Engineer: The target is a transcriptional regulator, or possibly one domain of it: MCCLLDALSETQGEWRHGYDLMKATGLLSGTLYPLLMRMTEQGLVEAEWREPAQPGRPARHAYRLTSAGTALARDLAGSAPGQPFKGALA

The starting binder is an antibody Fv: VH: EVQLQESGAELVRPGTSVKMSCKAAGYTFEGYTIGWVKQRPGHGLEWIGDIFLEDGSTNYNEKFKGKATLTADTSSSTAYMQLSSLTSEDSALYYCARGDFDALGLFEYWGQGTLVTVSA VL: DIVMTQSPASLSASVGETVTITCRASENINNLLTWYQQKQGKSPQLLVYNAKYLYEGVPSRFSGSGSGTQFSLKINSLQPEDFGSYYCQHLYFYPRTFGTGTKLEIK

Folding the sequences together gives this model.
């Protein structure tokens, strides 16, 4: 989940196709799709069919973060290793 | 037009295995899956599973785990299905079909089917 | 597994009639429903995807509708080439189960 959130966050607001996300994350195809569908069910990702340039061809399913997904991505980025007690222990 | 060339009909005995092929002519493996579908008279279409050709990842219908094994050879653009421990219930027409990963693997192109007959 | 049930199992209709075939999913599949047509002795062919979009080359007399658990395929003004079997399939989760099928016959 974390690497997928990172990949979607890199292009905030842009629609991303699963194939490109698979390459960006290094996840296997059999792992990526179920994860995207679960995140969509949880309201972290929105999915939309986006028409390719040629009418009548199957549209391609694309994904981007919702407001909730963006908030979660920020929370996890703020919890990244190396920052937990910067002001308290430095 | 994309063509899927399936291997020829098989007449086999119970308890044996059979391996059929599905060759995709005129394209690369990028972004495509091959799905396999069983059809018997009176039973409609049954989804067996699929394989993502680029990385070999598979998804199986639980009903066919242990029965069907899906593999692919990227150098020849060919997907394979092996059926093991054959019984008369495995006599059927078996289709391969190609799906675009980003179209959720919907079957845009279908082979002509491989007829498997299991007889005592 | 998500069970896909089609209705009717078979129907007879004359050329020029309008028919509607339904597909019910046992669970919410959003709009991730596909329709295939299979003519006698032939491989299935993609007809409708995402519940309502016609695949290229499919005549406009076909239309798909529905979402959630209830879906329909409507064929206006039937032509001789429209007779055969129709199957729905969901693409929501695995396994990608097919509907039980609907046979459309001339009469």
């Amino acid at each position: 989940m974390c690497c997928l959130l990172d990949a979607l966050s890199e292009t905030q607001g842009e629609w991303r196709h699963g194939y490109d996300l698979m390459k960006a994350t290094g996840l296997l195809s059999g792992t990526l799709y179920p994860l995207l569908m679960r995140m969509t069910e949880q309201g972290l990702v929105e999915a939309e069919w986006r028409e390719p340039a040629q009418p009548g061809r199957p549209a391609r399913h694309a994904y981007r973060l919702t407001s909730a997904g963006t908030a979660l991505a920020r929370d996890l980025a703020g919890s990244a290793p190396g920052q937990p007690f910067k002001g308290a222990l430095a | 037009e994309v063509q899927l060339q399936e291997s020829g009909a098989e007449l086999v005995r119970p308890g044996t295995s059979v391996k059929m092929s599905c060759k995709a002519a005129g394209y690369t493996f990028e972004g495509y899956t091959i799905g396999w579908v069983k059809q018997r008279p009176g039973h409609g279409l049954e989804w067996i599973g699929d394989i993502f050709l680029e990385d070999g990842s598979t998804n199986y219908n639980e009903k066919f785990k242990g029965k069907a094994t899906l593999t692919a050879d990227t150098s020849s653009s060919t997907a394979y299905m092996q059926l093991s421990s054959l019984t008369s219930e495995d006599s059927a027409l078996y289709y391969c079909a190609r799906g675009d990963f980003d179209a959720l693997g919907l079957f845009e192109y279908w082979g002509q089917g491989t007829l498997v007959t299991v007889s005592a | 597994d998500i069970v896909m049930t089609q209705s009717p199992a078979s129907l007879s209709a004359s050329v020029g009639e309008t028919v509607t075939i339904t597909c019910r999913a046992s669970e919410n599949i959003n709009n991730l429903l596909t329709w295939y047509q299979q003519k006698q002795g032939k491989s299935p062919q993609l007809l409708v995807y995402n519940a309502k979009y016609l695949y290229e080359g499919v005549p406009s007399r076909f239309s798909g509708s529905g979402s959630g658990t209830q879906f329909s395929l409507k064929i206006n003004s039937l032509q001789p080439e429209d007779f055969g079997s129709y199957y729905c399939q969901h693409l929501y989760f695995y396994p990608r189960t097919f509907g039980t099928g609907t046979k459309l016959e001339i009469k």

Where do they meet?

Analyst: Heavy CDR-H3 lies against the target's helical residues Gly18, Tyr19 and Tyr33 and its loop around Arg57 and Pro58. The light chain meets that loop too, along with target Trp49 on a strand and Met37 and Glu41 on a helix. Numbering runs sequentially along each chain, not by an antibody scheme. Every structure and effect here comes from computer prediction, not measurement.

Engineer: Aspartate in place of light Phe93: keep or toss, binding-wise?

Analyst: Keep; predicted binding improves greatly. In CDR-L3, the phenylalanine only grazes target Met37, and the aspartate only grazes target Pro34. Elsewhere, heavy Tyr32 settles against target Arg57, and a backbone hydrogen bond to target Tyr33 passes from light Leu91 to heavy Phe101. Shedding an underused greasy ring may let the loops seat better, though the aspartate's own contact explains little. This mutant becomes the working design.

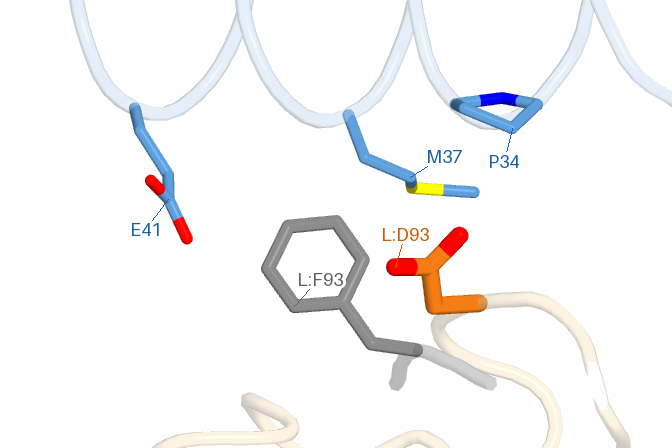
Aspartate (new, orange) in place of light Phe93 (old, gray), with target Pro34, Met37 and Glu41 in blue. Only one of the repeated predictions is pictured each time, with dashes for its possible hydrogen bonds; only those that persist from model to model count as bonds in the text.

Engineer: Does leucine in place of heavy Ala103 strengthen or weaken the complex?

Analyst: Weakens it sharply, in the prediction. This CDR-H3 alanine nestles against target Trp49 and Pro58. Leucine retains Pro58 and reaches target Arg60 but loses Trp49, while heavy Tyr32 and Asp100 let go of target Arg57. The space probably cannot take so much bulk, so alanine stays.

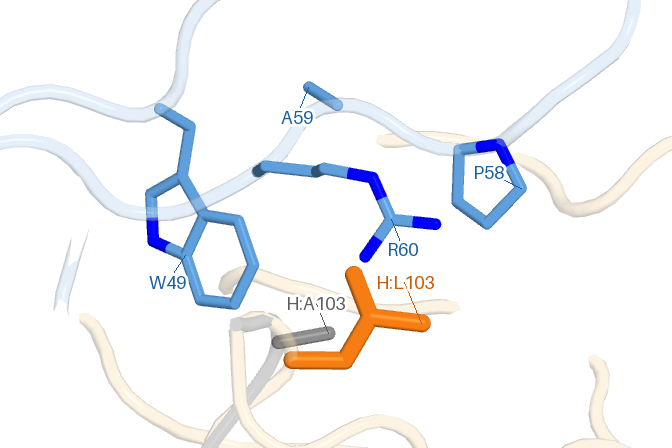
Leucine in place of heavy Ala103, with target Trp49, Pro58, Ala59 and Arg60.

Engineer: Does phenylalanine in place of light Tyr53 disrupt association?

Analyst: No, predicted association is about the same. Either ring rests on target Trp49 from CDR-L2, so the hydroxyl appears dispensable. The working design retains tyrosine.

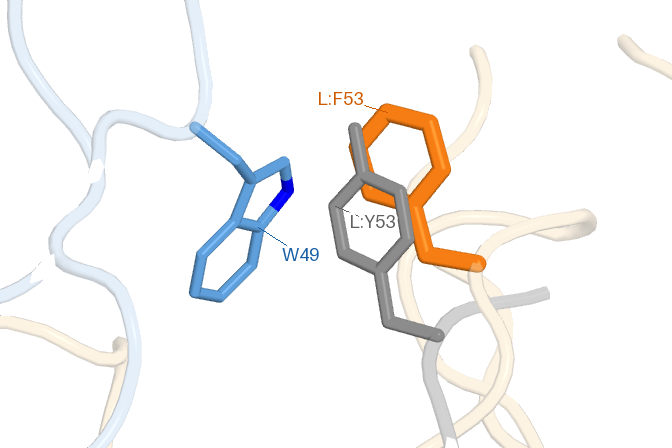
Phenylalanine in place of light Tyr53, with target Trp49.

Engineer: Keep or toss leucine in place of heavy Phe101?

Analyst: Toss; modelled binding worsens. From CDR-H3, the phenylalanine spans target Gly18, Tyr19, Met22, Ser29 and Tyr33. Leucine touches only Tyr33, loses the backbone hydrogen bond to it, and the pose shifts. Heavy Asp55 gains hydrogen bonds to target Ser29, but these apparently cannot replace a broad ring lying between the helices.

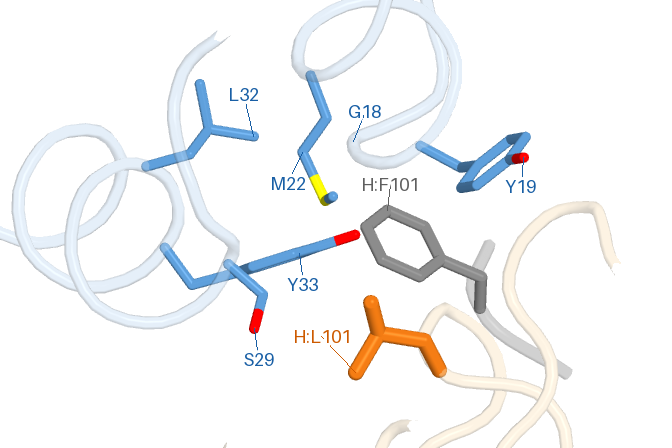
Leucine in place of heavy Phe101, with target Gly18, Tyr19, Met22, Ser29, Leu32 and Tyr33.

Engineer: Is the complex stronger or weaker with glycine in place of light Arg96?

Analyst: Far weaker, as predicted, so arginine remains. It only brushes target Tyr33, yet the mutant cannot be placed on the target with confidence. That small contact does not explain the loss. The arginine may brace CDR-L3 or the neighboring heavy loop, which a flexible glycine would do poorly.

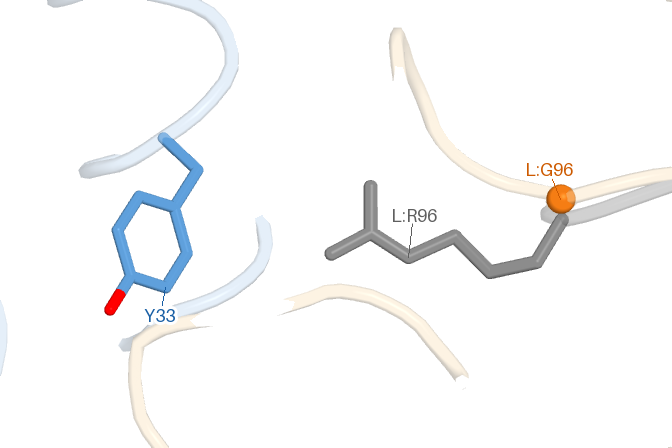
Glycine in place of light Arg96, overlaid on the earlier design's pose, with target Tyr33.

Engineer: Does serine in place of heavy Ala103 disrupt association?

Analyst: No, it is predicted to promote it. Alanine's packing against target Trp49 and Pro58 gives way to a hydrogen bond with the backbone of target Ala59. Taken with the leucine result, this suggests a tight spot where a small side chain fits and a hydroxyl finds a partner. Serine joins light Asp93 in the working design.

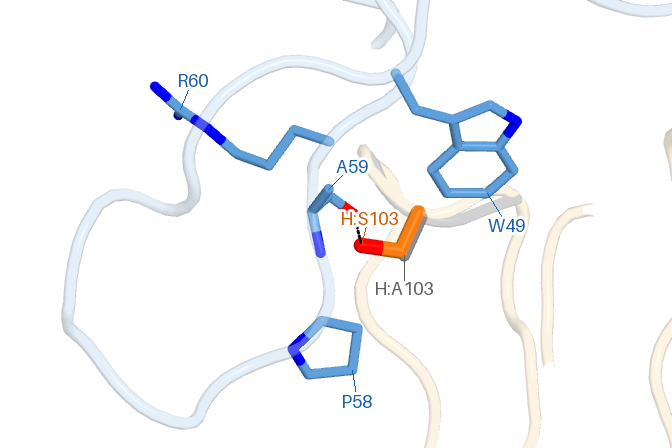
Serine in place of heavy Ala103, with target Trp49, Pro58, Ala59 and Arg60.

Engineer: Leucine in place of heavy Gly31: keep or toss?

Analyst: Toss; computed binding declines. The CDR-H1 glycine hardly reaches target Tyr19, whereas leucine presses against it. However, heavy Asp100 loses its salt bridge to target Arg57 and heavy Phe101 loses target Leu32, although heavy Tyr109 gains a hydrogen bond to that arginine. The added bulk may nudge CDR-H3 out of position.

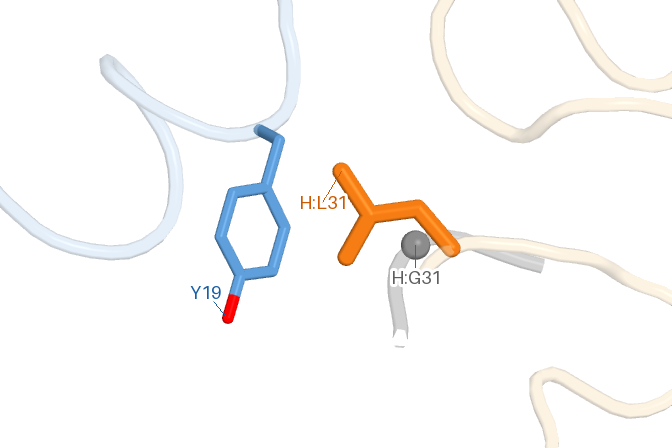
Leucine in place of heavy Gly31, with target Tyr19.

Engineer: Does aspartate in place of heavy Glu108 strengthen or weaken the complex?

Analyst: Strengthens it, according to the prediction. The CDR-H3 glutamate lies against target Arg57 and Pro58 and forms a salt bridge with the arginine. The shorter aspartate merely skims Pro58, so the contacts do not account for the gain. Perhaps Arg57, already served by heavy Asp100 and Tyr32, sits more comfortably with less crowding. The edit goes into the working design.

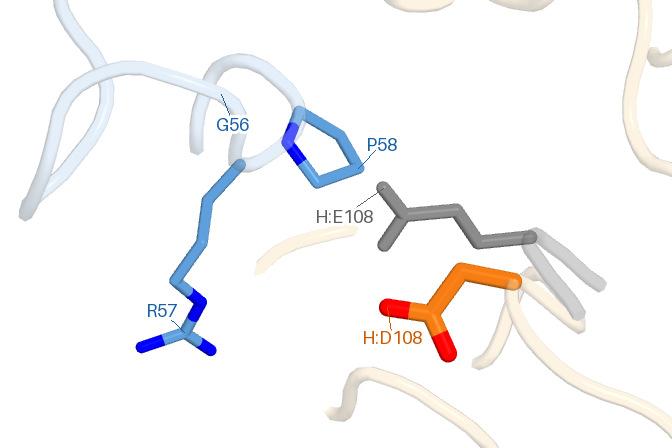
Aspartate in place of heavy Glu108, with target Gly56, Arg57 and Pro58.

Engineer: Is association disrupted by asparagine in place of heavy Asp102?

Analyst: No, it is expected to be essentially unaffected. Both residues sit against target His17 and Arg60, hydrogen-bond to the backbone of target Tyr19, and pair backbone to backbone with target His61. Asparagine adds a bond to the backbone of target Gly18, while heavy Tyr32 loses its packing on target Arg57. Shape and hydrogen bonding seem to matter more than charge at this CDR-H3 position. Aspartate stays.

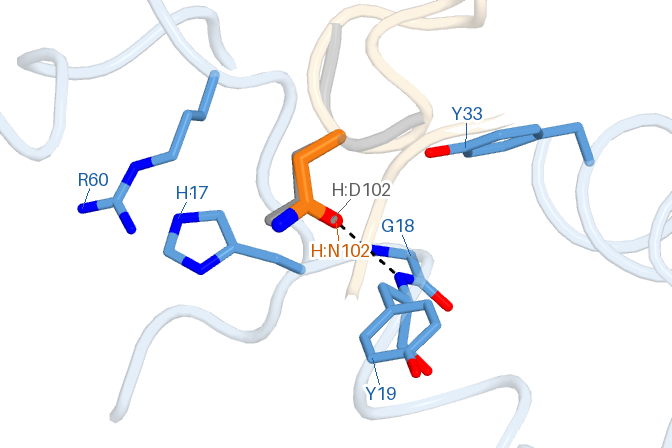
Asparagine in place of heavy Asp102, with target His17, Gly18, Tyr19, Tyr33 and Arg60.

Engineer: Keep or toss aspartate in place of heavy Glu30?

Analyst: Either; predicted binding hardly moves. Both acids lean on target Tyr19 from CDR-H1, so the extra length seems unimportant. The working design continues with glutamate.

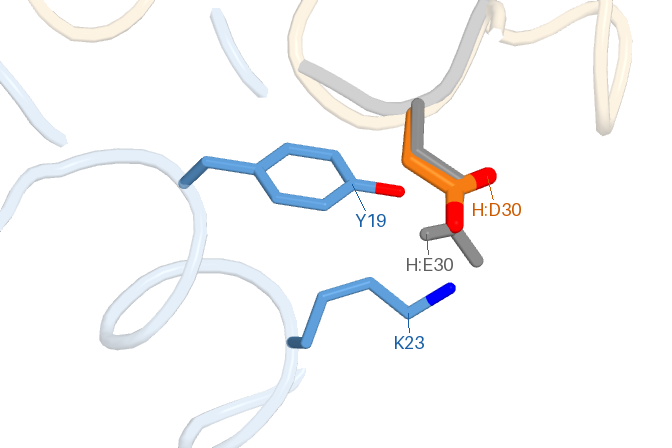
Aspartate in place of heavy Glu30, with target Tyr19 and Lys23.

Engineer: Does histidine in place of heavy Phe101 make a stronger or weaker complex?

Analyst: A much weaker one, as modelled. Histidine keeps target Tyr19, Met22 and Tyr33, and even adds a hydrogen bond to Tyr33, but it loses the phenylalanine's contact with target Gly18, Ser29 and Leu32. A smaller, more polar ring probably fills this largely nonpolar pocket poorly. Phenylalanine remains.

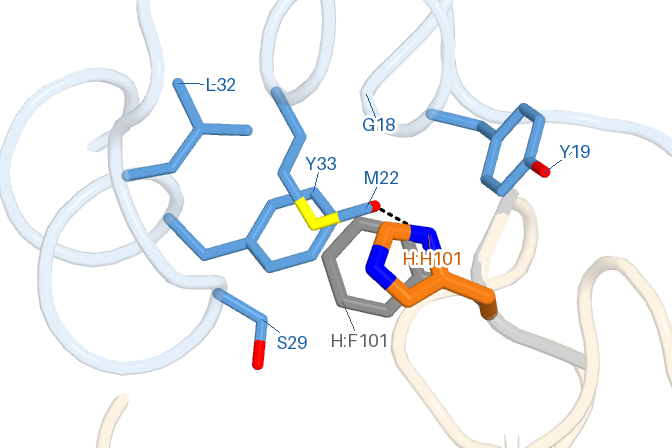
Histidine in place of heavy Phe101, with target Gly18, Tyr19, Met22, Ser29, Leu32 and Tyr33.

Engineer: Does isoleucine in place of heavy Phe101 disrupt association?

Analyst: Yes, the predicted disruption is severe, and the edit is dropped. Isoleucine preserves the backbone bond to target Tyr33, but its packing shrinks to target Tyr19 and Met22. Leucine, histidine and isoleucine all cover less of the pocket, which suggests that it takes size and a nonpolar face together.

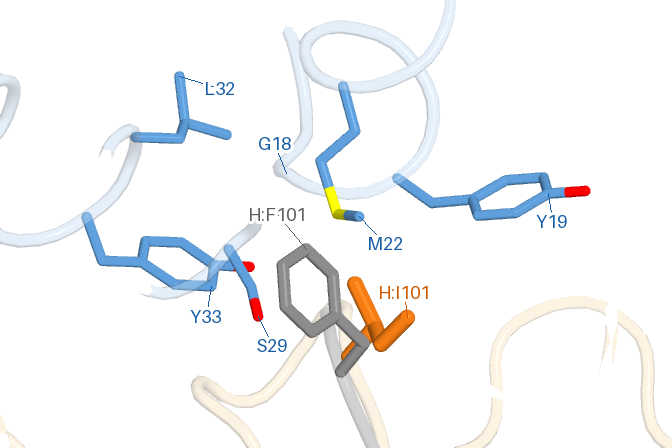
Isoleucine in place of heavy Phe101, with target Gly18, Tyr19, Met22, Ser29, Leu32 and Tyr33.

Engineer: Aspartate in place of heavy Tyr32: keep or toss?

Analyst: Either; computed binding is about level. The CDR-H1 tyrosine lies against target Arg57 and hydrogen-bonds to it. Aspartate forms a salt bridge instead, but heavy Asp100 loses its own bridge to that arginine. It looks like an exchange of partners with no net gain, and tyrosine stays.

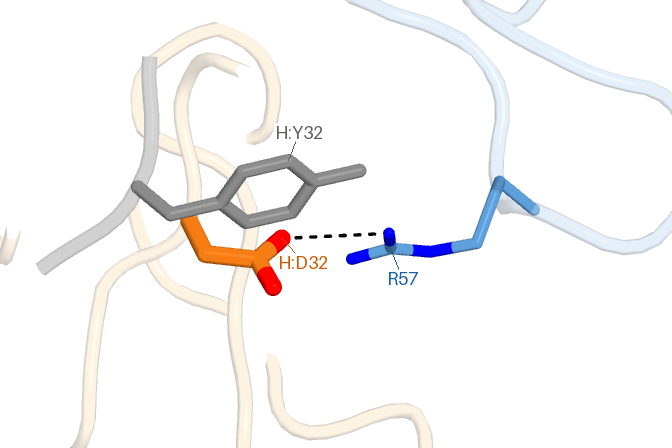
Aspartate in place of heavy Tyr32, with target Arg57.

Engineer: Does isoleucine in place of light Leu91 strengthen or weaken the complex?

Analyst: It is predicted to weaken it. The CDR-L3 leucine has only a glancing contact with target Met37. Isoleucine packs against target Trp49, and heavy Asp102 gains a salt bridge to target Arg60, so the contacts leave the decline unexplained. Branching close to the backbone may suit this loop poorly. Leucine is retained.

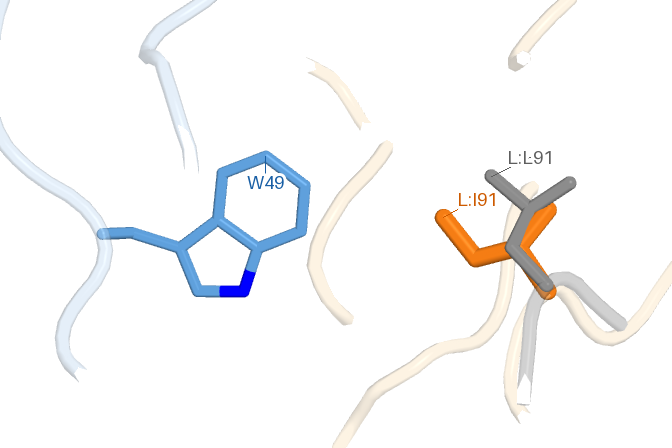
Isoleucine in place of light Leu91, with target Trp49.

Engineer: Does lysine in place of light Tyr49 disrupt association?

Analyst: Yes, heavily, in the prediction. This framework tyrosine rests on target Trp49, Pro58 and Ala59 and hydrogen-bonds to the Ala59 backbone. Lysine makes no lasting contact, and heavy Tyr32 and Asp100 also lose target Arg57. The ring likely holds the target loop in position, and a positive charge may be unwelcome near its arginines. Tyrosine stays.

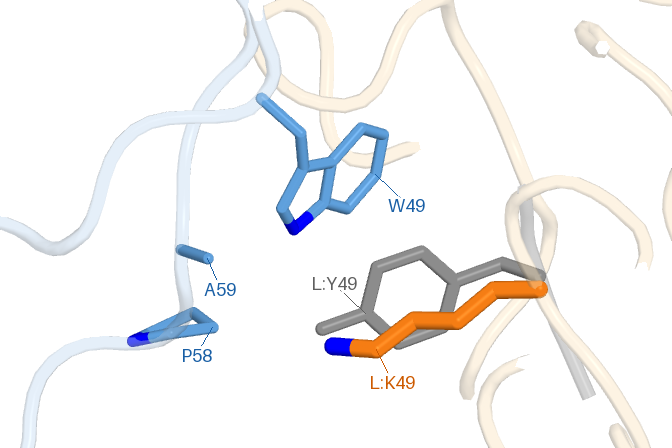
Lysine in place of light Tyr49, with target Trp49, Pro58 and Ala59.

Engineer: Keep or toss serine in place of light Tyr53?

Analyst: Either; predicted binding is much the same. Serine gives up the contact with target Trp49, while light Leu32 picks up target His61. With phenylalanine also neutral, this position seems to contribute little, perhaps because other residues already surround the tryptophan. The working design is unchanged.

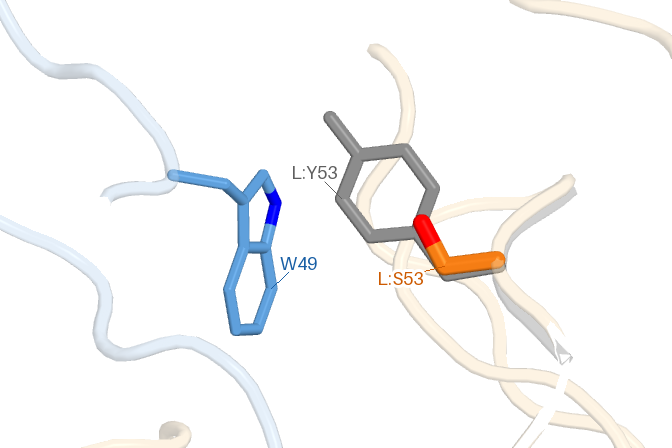
Serine in place of light Tyr53, with target Trp49.

Engineer: Which design comes out best overall?

Analyst: The one with aspartate in place of light Phe93, serine in place of heavy Ala103 and aspartate in place of heavy Glu108. It is predicted to bind far better than the start, with a confidently modelled interface: VH: EVQLQESGAELVRPGTSVKMSCKAAGYTFEGYTIGWVKQRPGHGLEWIGDIFLEDGSTNYNEKFKGKATLTADTSSSTAYMQLSSLTSEDSALYYCARGDFDSLGLFDYWGQGTLVTVSA VL: DIVMTQSPASLSASVGETVTITCRASENINNLLTWYQQKQGKSPQLLVYNAKYLYEGVPSRFSGSGSGTQFSLKINSLQPEDFGSYYCQHLYDYPRTFGTGTKLEIK

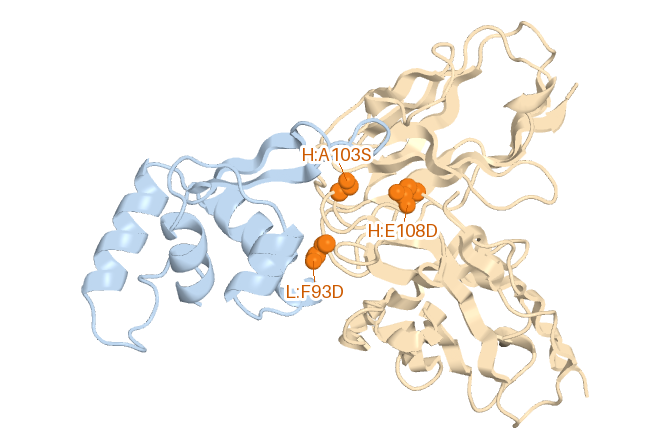
The whole final complex, with the target pale blue, the binder pale orange and the side chains that differ from the start as orange spheres.

Engineer: So what does this target want from a binder?

Analyst: The predictions favor a large, nonpolar aromatic ring at heavy 101, in the pocket around target Tyr19, Met22 and Tyr33, and tyrosine at light 49 against target Trp49, Pro58 and Ala59. They favor a small hydroxyl side chain at heavy 103 to reach the target backbone, and accept aspartate or asparagine at heavy 102. Target Arg57 is held by heavy Asp100 and Tyr32, and an acid in place of that tyrosine adds nothing.

Positions with little direct contact matter too: the predictions prefer aspartate at light 93 and heavy 108, arginine at light 96 and leucine at light 91. Light 53 and heavy 30 tolerate the edits tried. They argue against bulk at heavy 31 or 103, a smaller side chain at heavy 101, lysine at light 49 and glycine at light 96. A new contact or salt bridge is not enough by itself to improve predicted binding.